# Interface mutations in a minibinder against PhoU

## The starting interface

The starting design was an 87-residue minibinder, modelled with its second helix and third strand against a largely helical surface of the phosphate uptake regulator PhoU from a Thorarchaeota archaeon. All structures and effects on binding reported here were computed, not measured.

Target sequence: MNTWMIVMHTTRKLNKVRNSFYVYLPKEWIDEYGLDEKSEVRIDRVADGALHVLPSTVTRKQVGPLKLKIEKDESQNVVNLLVGSYIVGADDLELEFTEEIDMATRGEISAWVEKLKGYDILDEHSKNISISDILTTEKEKDVIRKMLRRQFSTTKYMLNGMMEIIETSKLGDHEHIISRDEEVDKNRYFVERVCHLVLRDPSYARDISLSATDALNFSLAAKYVERIADHICGGIQELVTKTSVEAELKKLAAKVAQLYEETTSTFFSIDKKGKRVTENLPGDSSQAFVALRSSSPLIEALENLESARSKKSPSEVLLAMHLERIASYCADIIEIGINRIIEAQL

Starting binder sequence: GIDFDDAKILLPDDDGDVKEITYDELKKLARKANALIIHIIVTDDGVSMDVTVKTKKGKKIKTTTAKIEFDNMDEALAFAYSIIRSV

Predicted structure:
């Protein structure tokens, strides 16, 4: 039983023979894996400087496809099973139905597989659908940073589109802007999958150069950016109802767009290669703290418009609510960015 | 304060009858939606709200509209905010 109180530590001195160093491996560990003097171990250097020592013949246990049985009265759960399997990192999936799969269910599975980057339907039968991850790029170094930056960039495009509608009082191609939300969703699911894999597989974490703490940070940021994109879509729908926006709300909206730019810059500030900045903590005048401080009065100003005493139209009040949610999620991401900056000082 | 659990939220079914759903059910619909549209209409009889959710099912879009009635605009806006905040 691998217990959650496994605090297994042994202190052993290094021994030197000529120019080589060695350390005795714990007997309990040797016995657990049935190792002997002919066995080999794999030594992986991980990002924190530790060495992981593993039996060379033991890897993450490989099992066949994840087989999911779907009863007739459970077909409404198929999307949750599919998406959940993707997020937790399943590579191969067999959906086995007790009844013949109808066309509506097949269509829904196909549509969701298109959203789940890397998943592809390999085979379809009357009661079985086989799905596999065919994406080779998910193991490339820096893939998750590229995908998260793309998520931020797509959301920036959407936000700028909303701002243009607000400034010009012209809807333009607002349906195209809203349609880009699907790309943000797709990137979010991919980032979540990679983060789950990082937390379960130290070898994968090393391969893509992502720490466990940044897996948490990236997963949260991806979720919050997706929420921002949802609220951009909600704001545009209110602009469809009433396209003209009064000057006070226009000014606040412009500040939300500026806050988003600062949010992006703050979150990624430590992902630049260069000189170490870990000797100093961020000061009061740092971009991150200035951005966080400026977000509070913006959120408060938007909240004041939400309280119905503003005398604005219902659509403008609802738009202000969406803008406030965008600003609040921006502030949350800035806090994550600050935490990443502080962690880099450790 | 307004107890949103007491709100009468009416959802048309396929037969043209109306079905009452709970506040929690409406929030679940909104969180799963691909699009959320809130319309507030002031009438001689009070304040009416339509909460429209669009959900992508396969390549088709299912549109569902819940209707809620309120005594005044303040109650309607408070309800709308609670839905928007849950997304």
């Amino acid at each position: 039983m691998n217990t959650w109180m496994i605090v297994m530590h042994t202190t052993r001195k290094l021994n030197k023979v000529r120019n080589s160093f060695y350390v005795y491996l714990p007997k309990e560990w040797i016995d657990e894996y049935g190792l002997d003097e002919k066995s080999e171990v794999r030594i992986d250097r991980v990002a924190d400087g530790a060495l992981h020592v593993l039996p060379s013949t033991v890897t993450r246990k490989q099992v066949g496809p994840l087989k999911l049985k779907i009863e007739k009265d459970e077909s409404q759960n198929v999307v949750n099973l599919l998406v959940g399997s993707y997020i937790v990192g399943a590579d191969d999936l067999e959906l086995e139905f007790t009844e013949e799969i109808d066309m509506a269910t097949r269509g829904e599975i196909s549509a969701w597989v298109e959203k789940l980057k890397g998943y592809d339907i390999l085979d379809e039968h009357s009661k079985n659908i086989s799905i596999s991850d065919i994406l080779t790029t998910e193991k490339e170094k820096d893939v998750i940073r590229k995908m998260l930056r793309r998520q931020f960039s797509t959301t920036k495009y959407m936000l700028n589109g909303m701002m243009e509608i607000i400034e010009t009082s012209k809807l333009g191609d607002h349906e195209h802007i809203i349609s880009r939300d699907e790309e943000v969703d797709k990137n979010r699911y991919f980032v979540e999958r990679v983060c789950h894999l990082v937390l379960r597989d130290p070898s994968y974490a090393r391969d893509i150069s992502l720490s466990a703490t940044d897996a948490l940070n990236f997963s949260l940021a991806a979720k919050y950016v997706e929420r921002i994109a949802d609220h951009i879509c909600g704001g545009i729908q209110e602009l469809v109802t009433k396209t003209s926006v009064e000057a006070e709300l226009k000014k606040l909206a412009a500040k939300v767009a500026q806050l988003y730019e600062e949010t992006t810059s703050t979150f990624f500030s430590i992902d630049k290669k260069g000189k170490r900045v870990t000797e100093n903590l961020p000061g009061d005048s740092s971009q991150a703290f200035v951005a966080l401080r400026s977000s509070s009065p913006l959120i408060e100003a938007l909240e004041n418009l939400e309280s119905a005493r503003s005398k604005k139209s219902p659509s403008e009040v609802l738009l202000a609510m969406h803008l406030e949610r965008i600003a609040s999620y921006c502030a949350d991401i800035i806090e994550i960015g600050i935490n990443r900056i502080i962690e880099a000082q450790l | 304060g307004i107890d949103f659990d007491d709100a009468k939220i009416l959802l048309p079914d396929d037969d043209g009858d109306v079905k009452e759903i709970t506040y929690d059910e409406l929030k679940k619909l909104a969180r799963k939606a691909n699009a959320l549209i809130i319309h507030i209409i002031v009438t001689d009889d009070g304040v009416s709200m339509d909460v429209t959710v669009k959900t992508k099912k396969g390549k088709k879009i299912k549109t569902t509209t819940a209707k809620i009635e309120f005594d005044n605009m303040d109650e309607a806006l408070a309800f709308a905010y609670s839905i928007i905040r849950s997304v």

On binder helix 2, Leu77, Tyr81 and Ile84 surrounded target Met321, and Arg85 lay against target Arg325. On strand 3, Ile37, Ile38 and Ile40 met target Gln237, Leu318 and Pro314, respectively. Binder Lys56 and Lys59 formed salt bridges, and the terminal Val87 made backbone hydrogen bonds. Each round introduced mutations into the parent sequence, meaning the best binder up to that point.

## Helix 2 and the surface around target Met321

Round 1 tested Leu77Val/Tyr81Ile. Binder Leu77 had rested on target Ala308, Val317 and Met321, while Tyr81 had contacted target Glu306 and Met321 and hydrogen-bonded to Glu324. Compared with the parent sequence, the variant was predicted to bind far more weakly, and it could not be placed reliably. Shorter, β-branched side chains may have covered the patch poorly and strained the helix, and isoleucine could not supply the hydrogen bond.

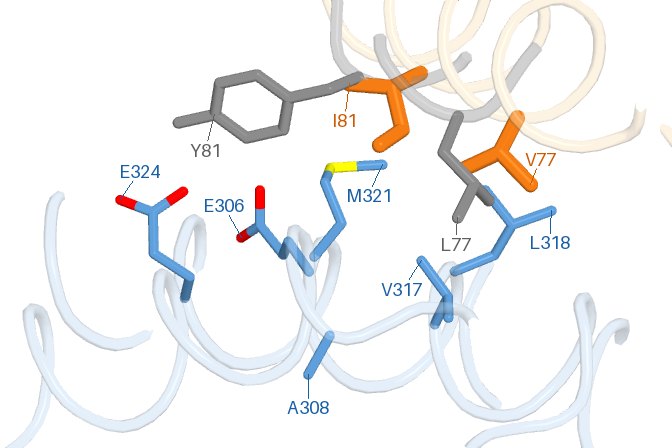
Leu77Val/Tyr81Ile near target Glu306, Val317, Met321 and Glu324, with old side chains in gray, new ones in orange and target residues in blue. The close-ups each come from a single predicted structure, whose polar contacts are dashed; only those that persist from model to model count as bonds in the text.

Round 2 introduced Lys59Ala/Ile84Leu. Lys59, in a binder loop, had paired with target Glu114, and Ile84 had touched target Met321 and His322. The variant seemed, by computation, to bind less strongly than the parent sequence. Leu84 kept both partners, whereas Ala59 had no persistent contact. The lost salt bridge was the likelier cause, although the mutations were not tested separately.

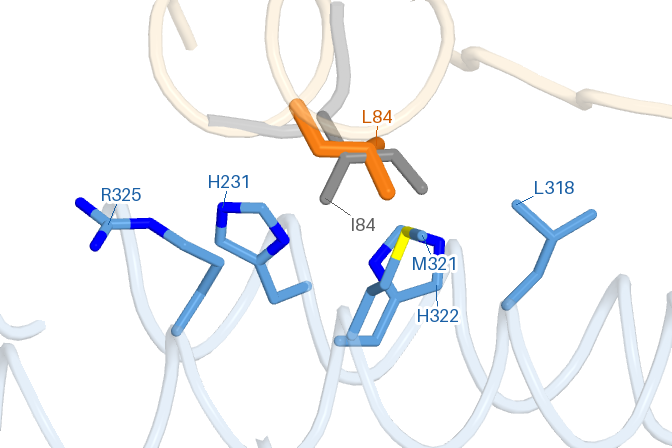
Ile84Leu beside target His231, Met321 and His322.

Round 3 combined Ile37Val/Tyr81Glu, changing the strand residue at target Gln237 and the tyrosine at target Glu306, Met321 and Glu324. Against the target, the variant was predicted to perform worse than the parent sequence. Val37 retained its contact, and Glu81 still reached target Met321 but brought a negative charge near Glu306. Binder Leu77 exchanged target Ala308 for Arg309, and binder Arg85 gained a salt bridge to target Glu324. Repulsion and the loss of the ring at position 81 plausibly outweighed that gain.

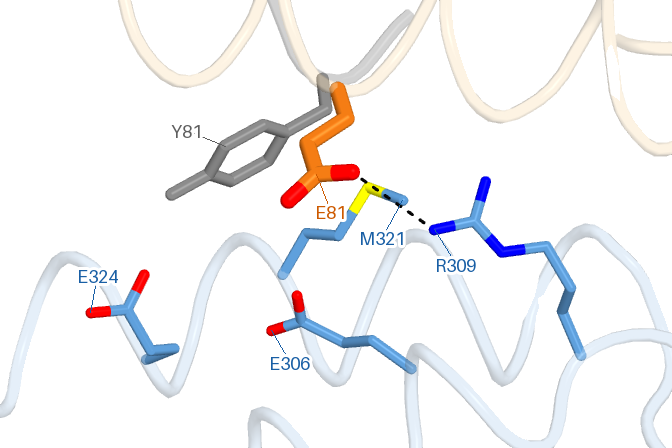
Tyr81Glu among target Glu306, Arg309, Met321 and Glu324.

Round 4 made Met73Glu/Leu77Lys on helix 2. Met73 had grazed target Pro314, and Leu77 had covered target Ala308, Val317 and Met321. With this pair, predicted binding fell sharply, and no dependable complex emerged. Burying a lysine against that nonpolar patch was probably costly, though Glu73 may have contributed.

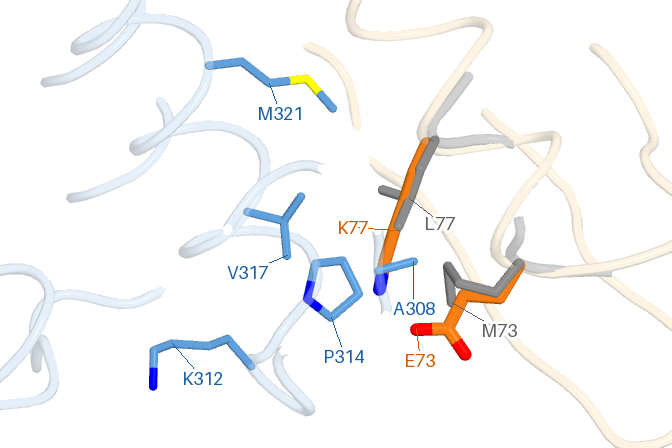
Met73Glu/Leu77Lys laid onto the parent pose, near target Ala308, Pro314, Val317 and Met321.

Round 5 examined Ile37Val/Ala80Leu. Ile37 had contacted target Gln237, and Ala80 on helix 2 had lightly touched target Leu318 and Met321. Applied to the parent sequence, the mutations strongly disfavored modelled binding, leaving the binder's position uncertain. Because Val37 had kept its contact in round 3, crowding by the larger side chain at position 80 was the more plausible explanation.

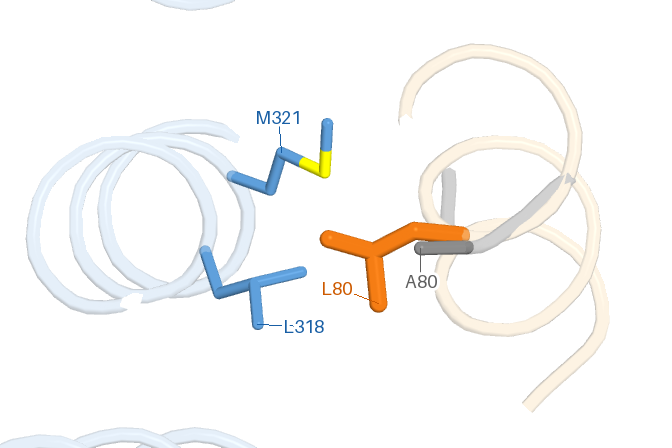
Ala80Leu superimposed on the parent pose, facing target Leu318 and Met321.

Round 6 tested Thr64Gln/Leu77Glu. Thr64 on binder strand 5 had made no lasting contact, whereas Leu77 had occupied the patch of target Ala308, Val317 and Met321. The computed verdict was that the change greatly destabilized binding. No trustworthy arrangement was found, which, together with round 4, suggested that the patch tolerated neither sign of charge at binder position 77.

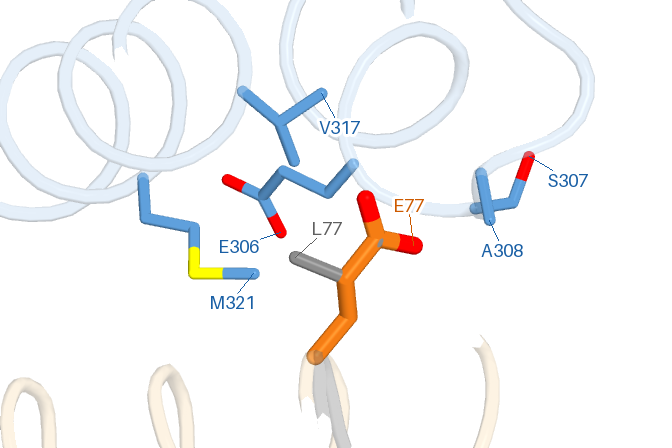
Leu77Glu laid onto the parent pose, near target Glu306, Ala308, Val317 and Met321.

## Strands 3 and 4 and neighboring contacts

Round 7 introduced Lys56Leu/Gly58Met. Lys56 on strand 4 had formed a salt bridge with target Glu182, and the loop residue Gly58 had skimmed target Gly107, Glu108 and Ala111. Set beside the parent sequence, the variant was expected to bind much more weakly, and its contacts could not be assigned. Removal of the charge pair, loss of glycine's flexibility, or both could have been responsible.

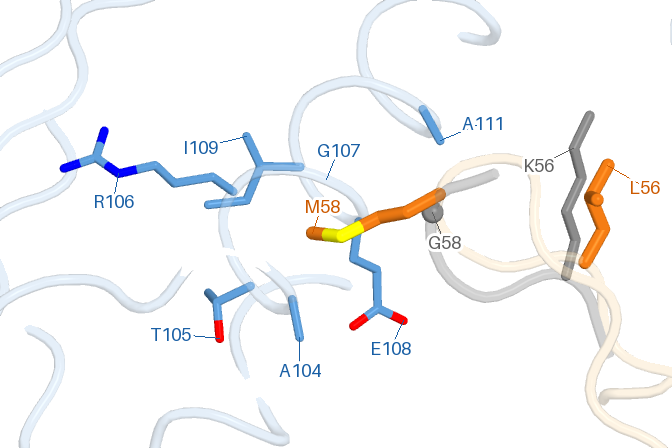
Lys56Leu/Gly58Met overlaid on the parent pose, with target Gly107, Glu108 and Ala111.

Round 8 made Ile38Val/Arg85Pro. Ile38 on strand 3 had leaned on target Leu318, and Arg85 on helix 2 had lain against target Arg325 despite their like charges. In the prediction, the variant appeared to bind far less strongly than the parent sequence, with no well-defined placement. Proline may have distorted the end of the helix, while valine offered less nonpolar surface to target Leu318.

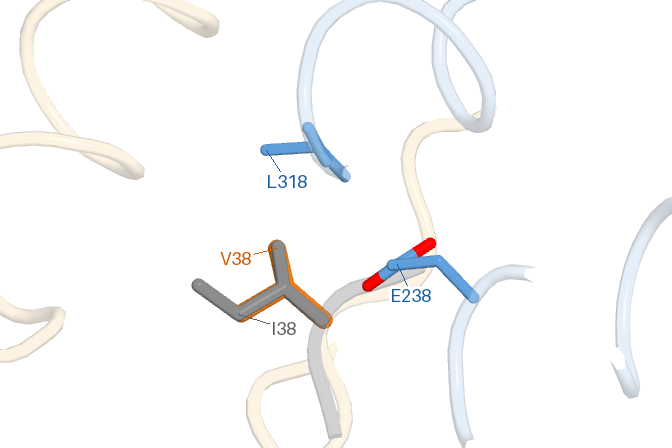
Ile38Val laid onto the parent pose, beside target Glu238 and Leu318.

## Helix 2 between target Pro314 and the glutamates

Round 9 tested Tyr81Arg/Ile84Val. Tyr81 had engaged target Glu306, Met321 and Glu324, and Ile84 had met target Met321 and His322. Against the target, the variant was predicted to outperform the parent sequence, and both mutations were carried forward. Arg81 formed salt bridges with target Glu303 and Glu306 while still touching Met321, and Val84 kept the isoleucine's partners. Binder Ala80 also settled against target Met321, and binder Arg85 paired with target Glu324. Arginine probably suited the site because its aliphatic stem covered the methionine while its charged tip reached the acids, a reading consistent with round 3, although its effect was not isolated.

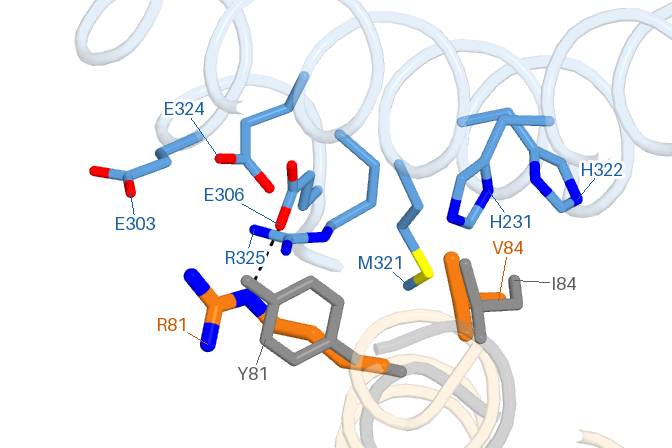
Tyr81Arg/Ile84Val with target Glu303, Glu306, Met321 and His322.

Round 10 applied Val42Thr/Asp74Ala to the new parent sequence. Val42 on strand 3 had lacked a stable contact, and Asp74 on helix 2 had only brushed target Ala308. Predicted binding stayed about level, and the pair was not retained. Both positions remained marginal, which probably explained their tolerance. Elsewhere, binder Met73 gained target Pro314, while binder Leu77 and Ala80 lost target Ser307 and Met321, respectively.

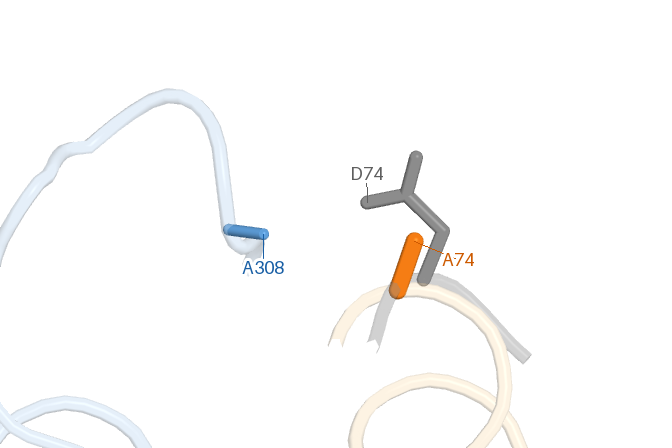
Asp74Ala next to target Ala308.

Round 11 examined Leu77Phe/Arg81Met. Leu77 had contacted target Ser307, Ala308, Val317 and Met321, and Arg81 had bridged to target Glu303 and Glu306 while resting on Met321. Introduced into the parent sequence, the pair heavily disfavored computed binding and gave no credible bound structure. Methionine could not form the salt bridges, a likely cost, but the part played by phenylalanine could not be separated.

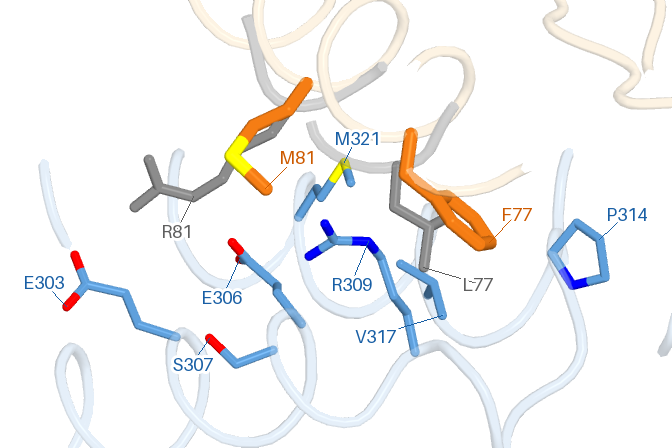
Leu77Phe/Arg81Met near target Glu303, Glu306, Val317 and Met321.

Round 12 made Asn34Asp/Met73Trp. Asn34 on strand 3 had lain just within reach of target Lys115, Asp181 and Asp185, and Met73 had contacted target Ala308. The change was judged destabilizing for modelled binding. Asp34 kept only the faint contact with target Lys115, Trp73 rested on target Pro314, and binder Leu77 lost target Ser307. The two target aspartates may have repelled the new carboxylate, or the bulky indole may have shifted the helix.

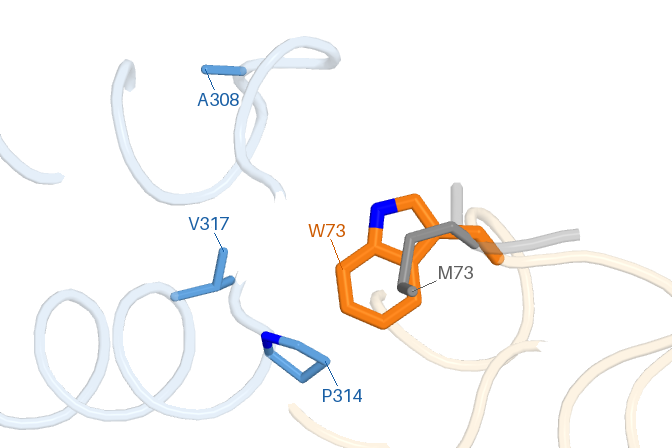
Met73Trp with target Ala308, Pro314 and Val317.

## The interface rim and strand 3

Round 13 tested Gly58Asn/Arg85Tyr. Gly58 had grazed target Gly107, Glu108 and Ala111, and Arg85 had paired with target Glu324 while lying against Arg325. Variant and parent sequence were predicted to bind about equally, so the parent was kept. Asn58 hydrogen-bonded to the backbone of target Ala104 and Glu108 and contacted Gly107 and Glu108. Tyr85 hydrogen-bonded to target Glu306 and Glu324 and stayed against Arg325. These gains may have been offset by losses: the salt bridge at position 85, that between binder Arg81 and target Glu303, and the contact of binder Ala80 with target Met321.

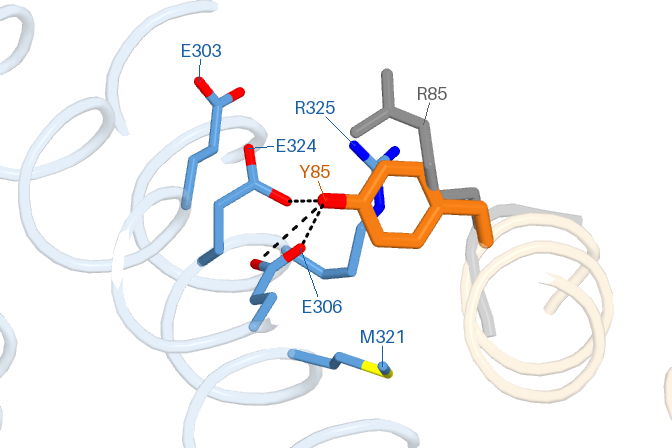
Arg85Tyr among target Glu303, Glu306, Glu324 and Arg325.

Round 14 introduced Leu36Ser/Ile38Lys on strand 3. Leu36 had made glancing contact with target Gly234 and Gln237, and Ile38 had rested on target Leu318. The modelled variant seemed to bind far less strongly than the parent sequence, and its orientation was unresolved. The strand had lost two hydrophobic side chains, and a charge opposite target Leu318 was probably unfavorable.

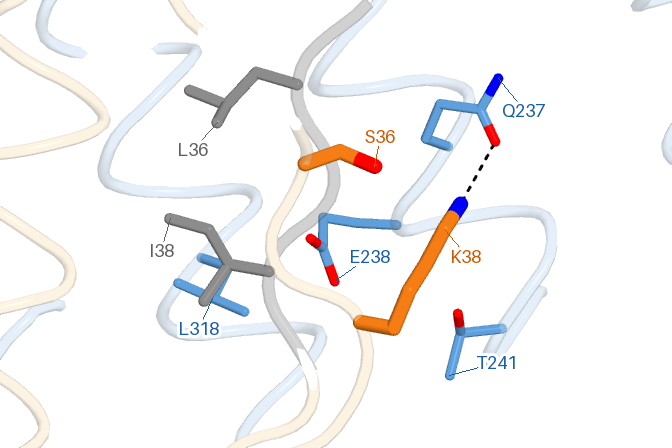
Leu36Ser/Ile38Lys near target Gln237, Glu238, Thr241 and Leu318.

## Helix 2 and the C-terminus

Round 15 examined Met73Gln/Val87Leu. Met73 had touched target Ala308, while Val87 had contacted target His231 and hydrogen-bonded through its backbone to target Tyr329. Against the target, the variant's predicted performance was worse than that of the parent sequence. Gln73 only brushed target Pro314. Leu87 stayed on target His231, but its backbone bonded to target Arg227 instead. Binder Leu77 and Ala80 lost target Ser307 and Met321, respectively, suggesting that changes at both ends had loosened the seating of the helix.

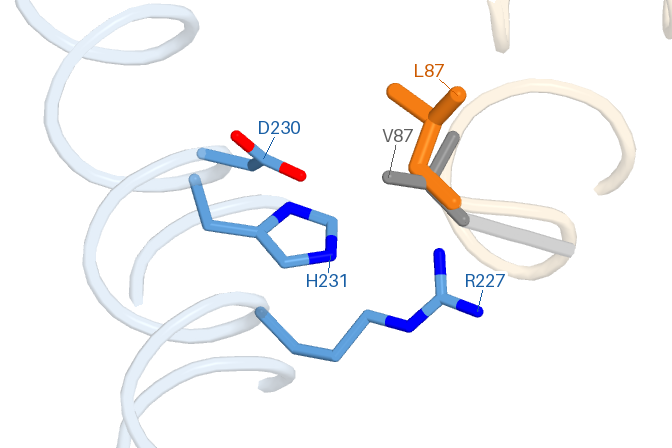
Val87Leu beside target Arg227, Asp230 and His231.

Round 16 tested Leu77Tyr/Val84Leu. Leu77 had covered target Ser307, Ala308, Val317 and Met321, and Val84 had met target Met321 and His322. With these mutations, predicted binding rose, and both were kept. Tyr77 preserved the leucine's partners and added target Pro314, while Leu84 extended its contacts to target His231. Binder Val87 traded packing against that histidine for a backbone hydrogen bond to it. The larger side chains probably filled the interface more completely, though neither could be credited alone.

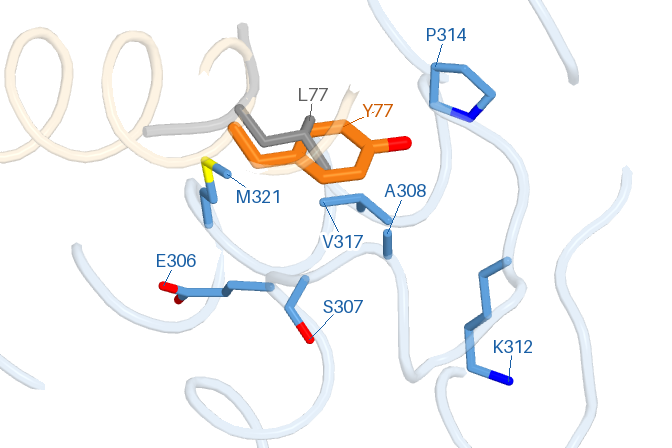
Leu77Tyr with target Ser307, Ala308, Pro314, Val317 and Met321.

## The complete interface

The round 16 variant was the best design overall. It differed from the start by Leu77Tyr/Tyr81Arg/Ile84Leu, was predicted to bind better, and had a confidently modelled interface. In that complex, binder His39 also hydrogen-bonded to target Thr241. Binder Arg81 paired with target Glu306, and binder Arg85 with target Glu303 and Glu324.

Final binder sequence: GIDFDDAKILLPDDDGDVKEITYDELKKLARKANALIIHIIVTDDGVSMDVTVKTKKGKKIKTTTAKIEFDNMDEAYAFARSILRSV

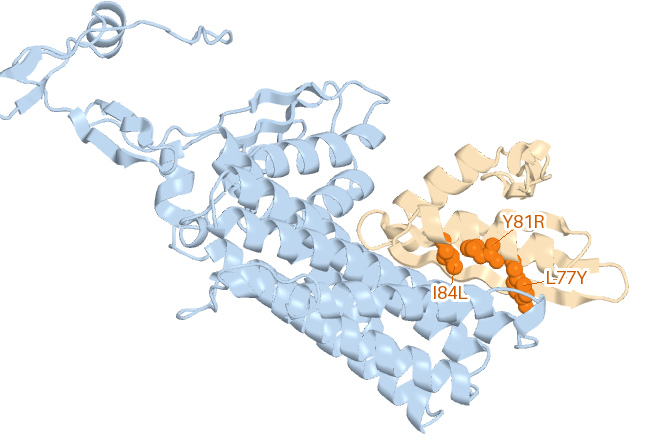
The final complex, with the target in pale blue, the binder in pale orange and side chains differing from the start as orange spheres.

The predictions favored a binder helix that covered the target surface around Val317 and Met321 with a large, uncharged side chain at position 77, a small one at 80 and an aliphatic one at 84. Tyrosine, alanine and leucine were the best combination tried. They also favored arginine at binder position 81, facing the target's glutamates, and a side chain able to bond to those acids at 85. Supporting contacts came from binder Ile38 and Ile40 at target Leu318 and Pro314, binder Lys56 at target Glu182, and the backbone of binder Val87 at target His231 and Tyr329.

The predictions disfavored binders with a charge at 77 or 38, valine at either position, added bulk at 80, an acidic or purely nonpolar residue at 81, proline at 85, or loss of the lysine at 56 or 59. Because every round changed two residues, these position-by-position preferences remained inferences.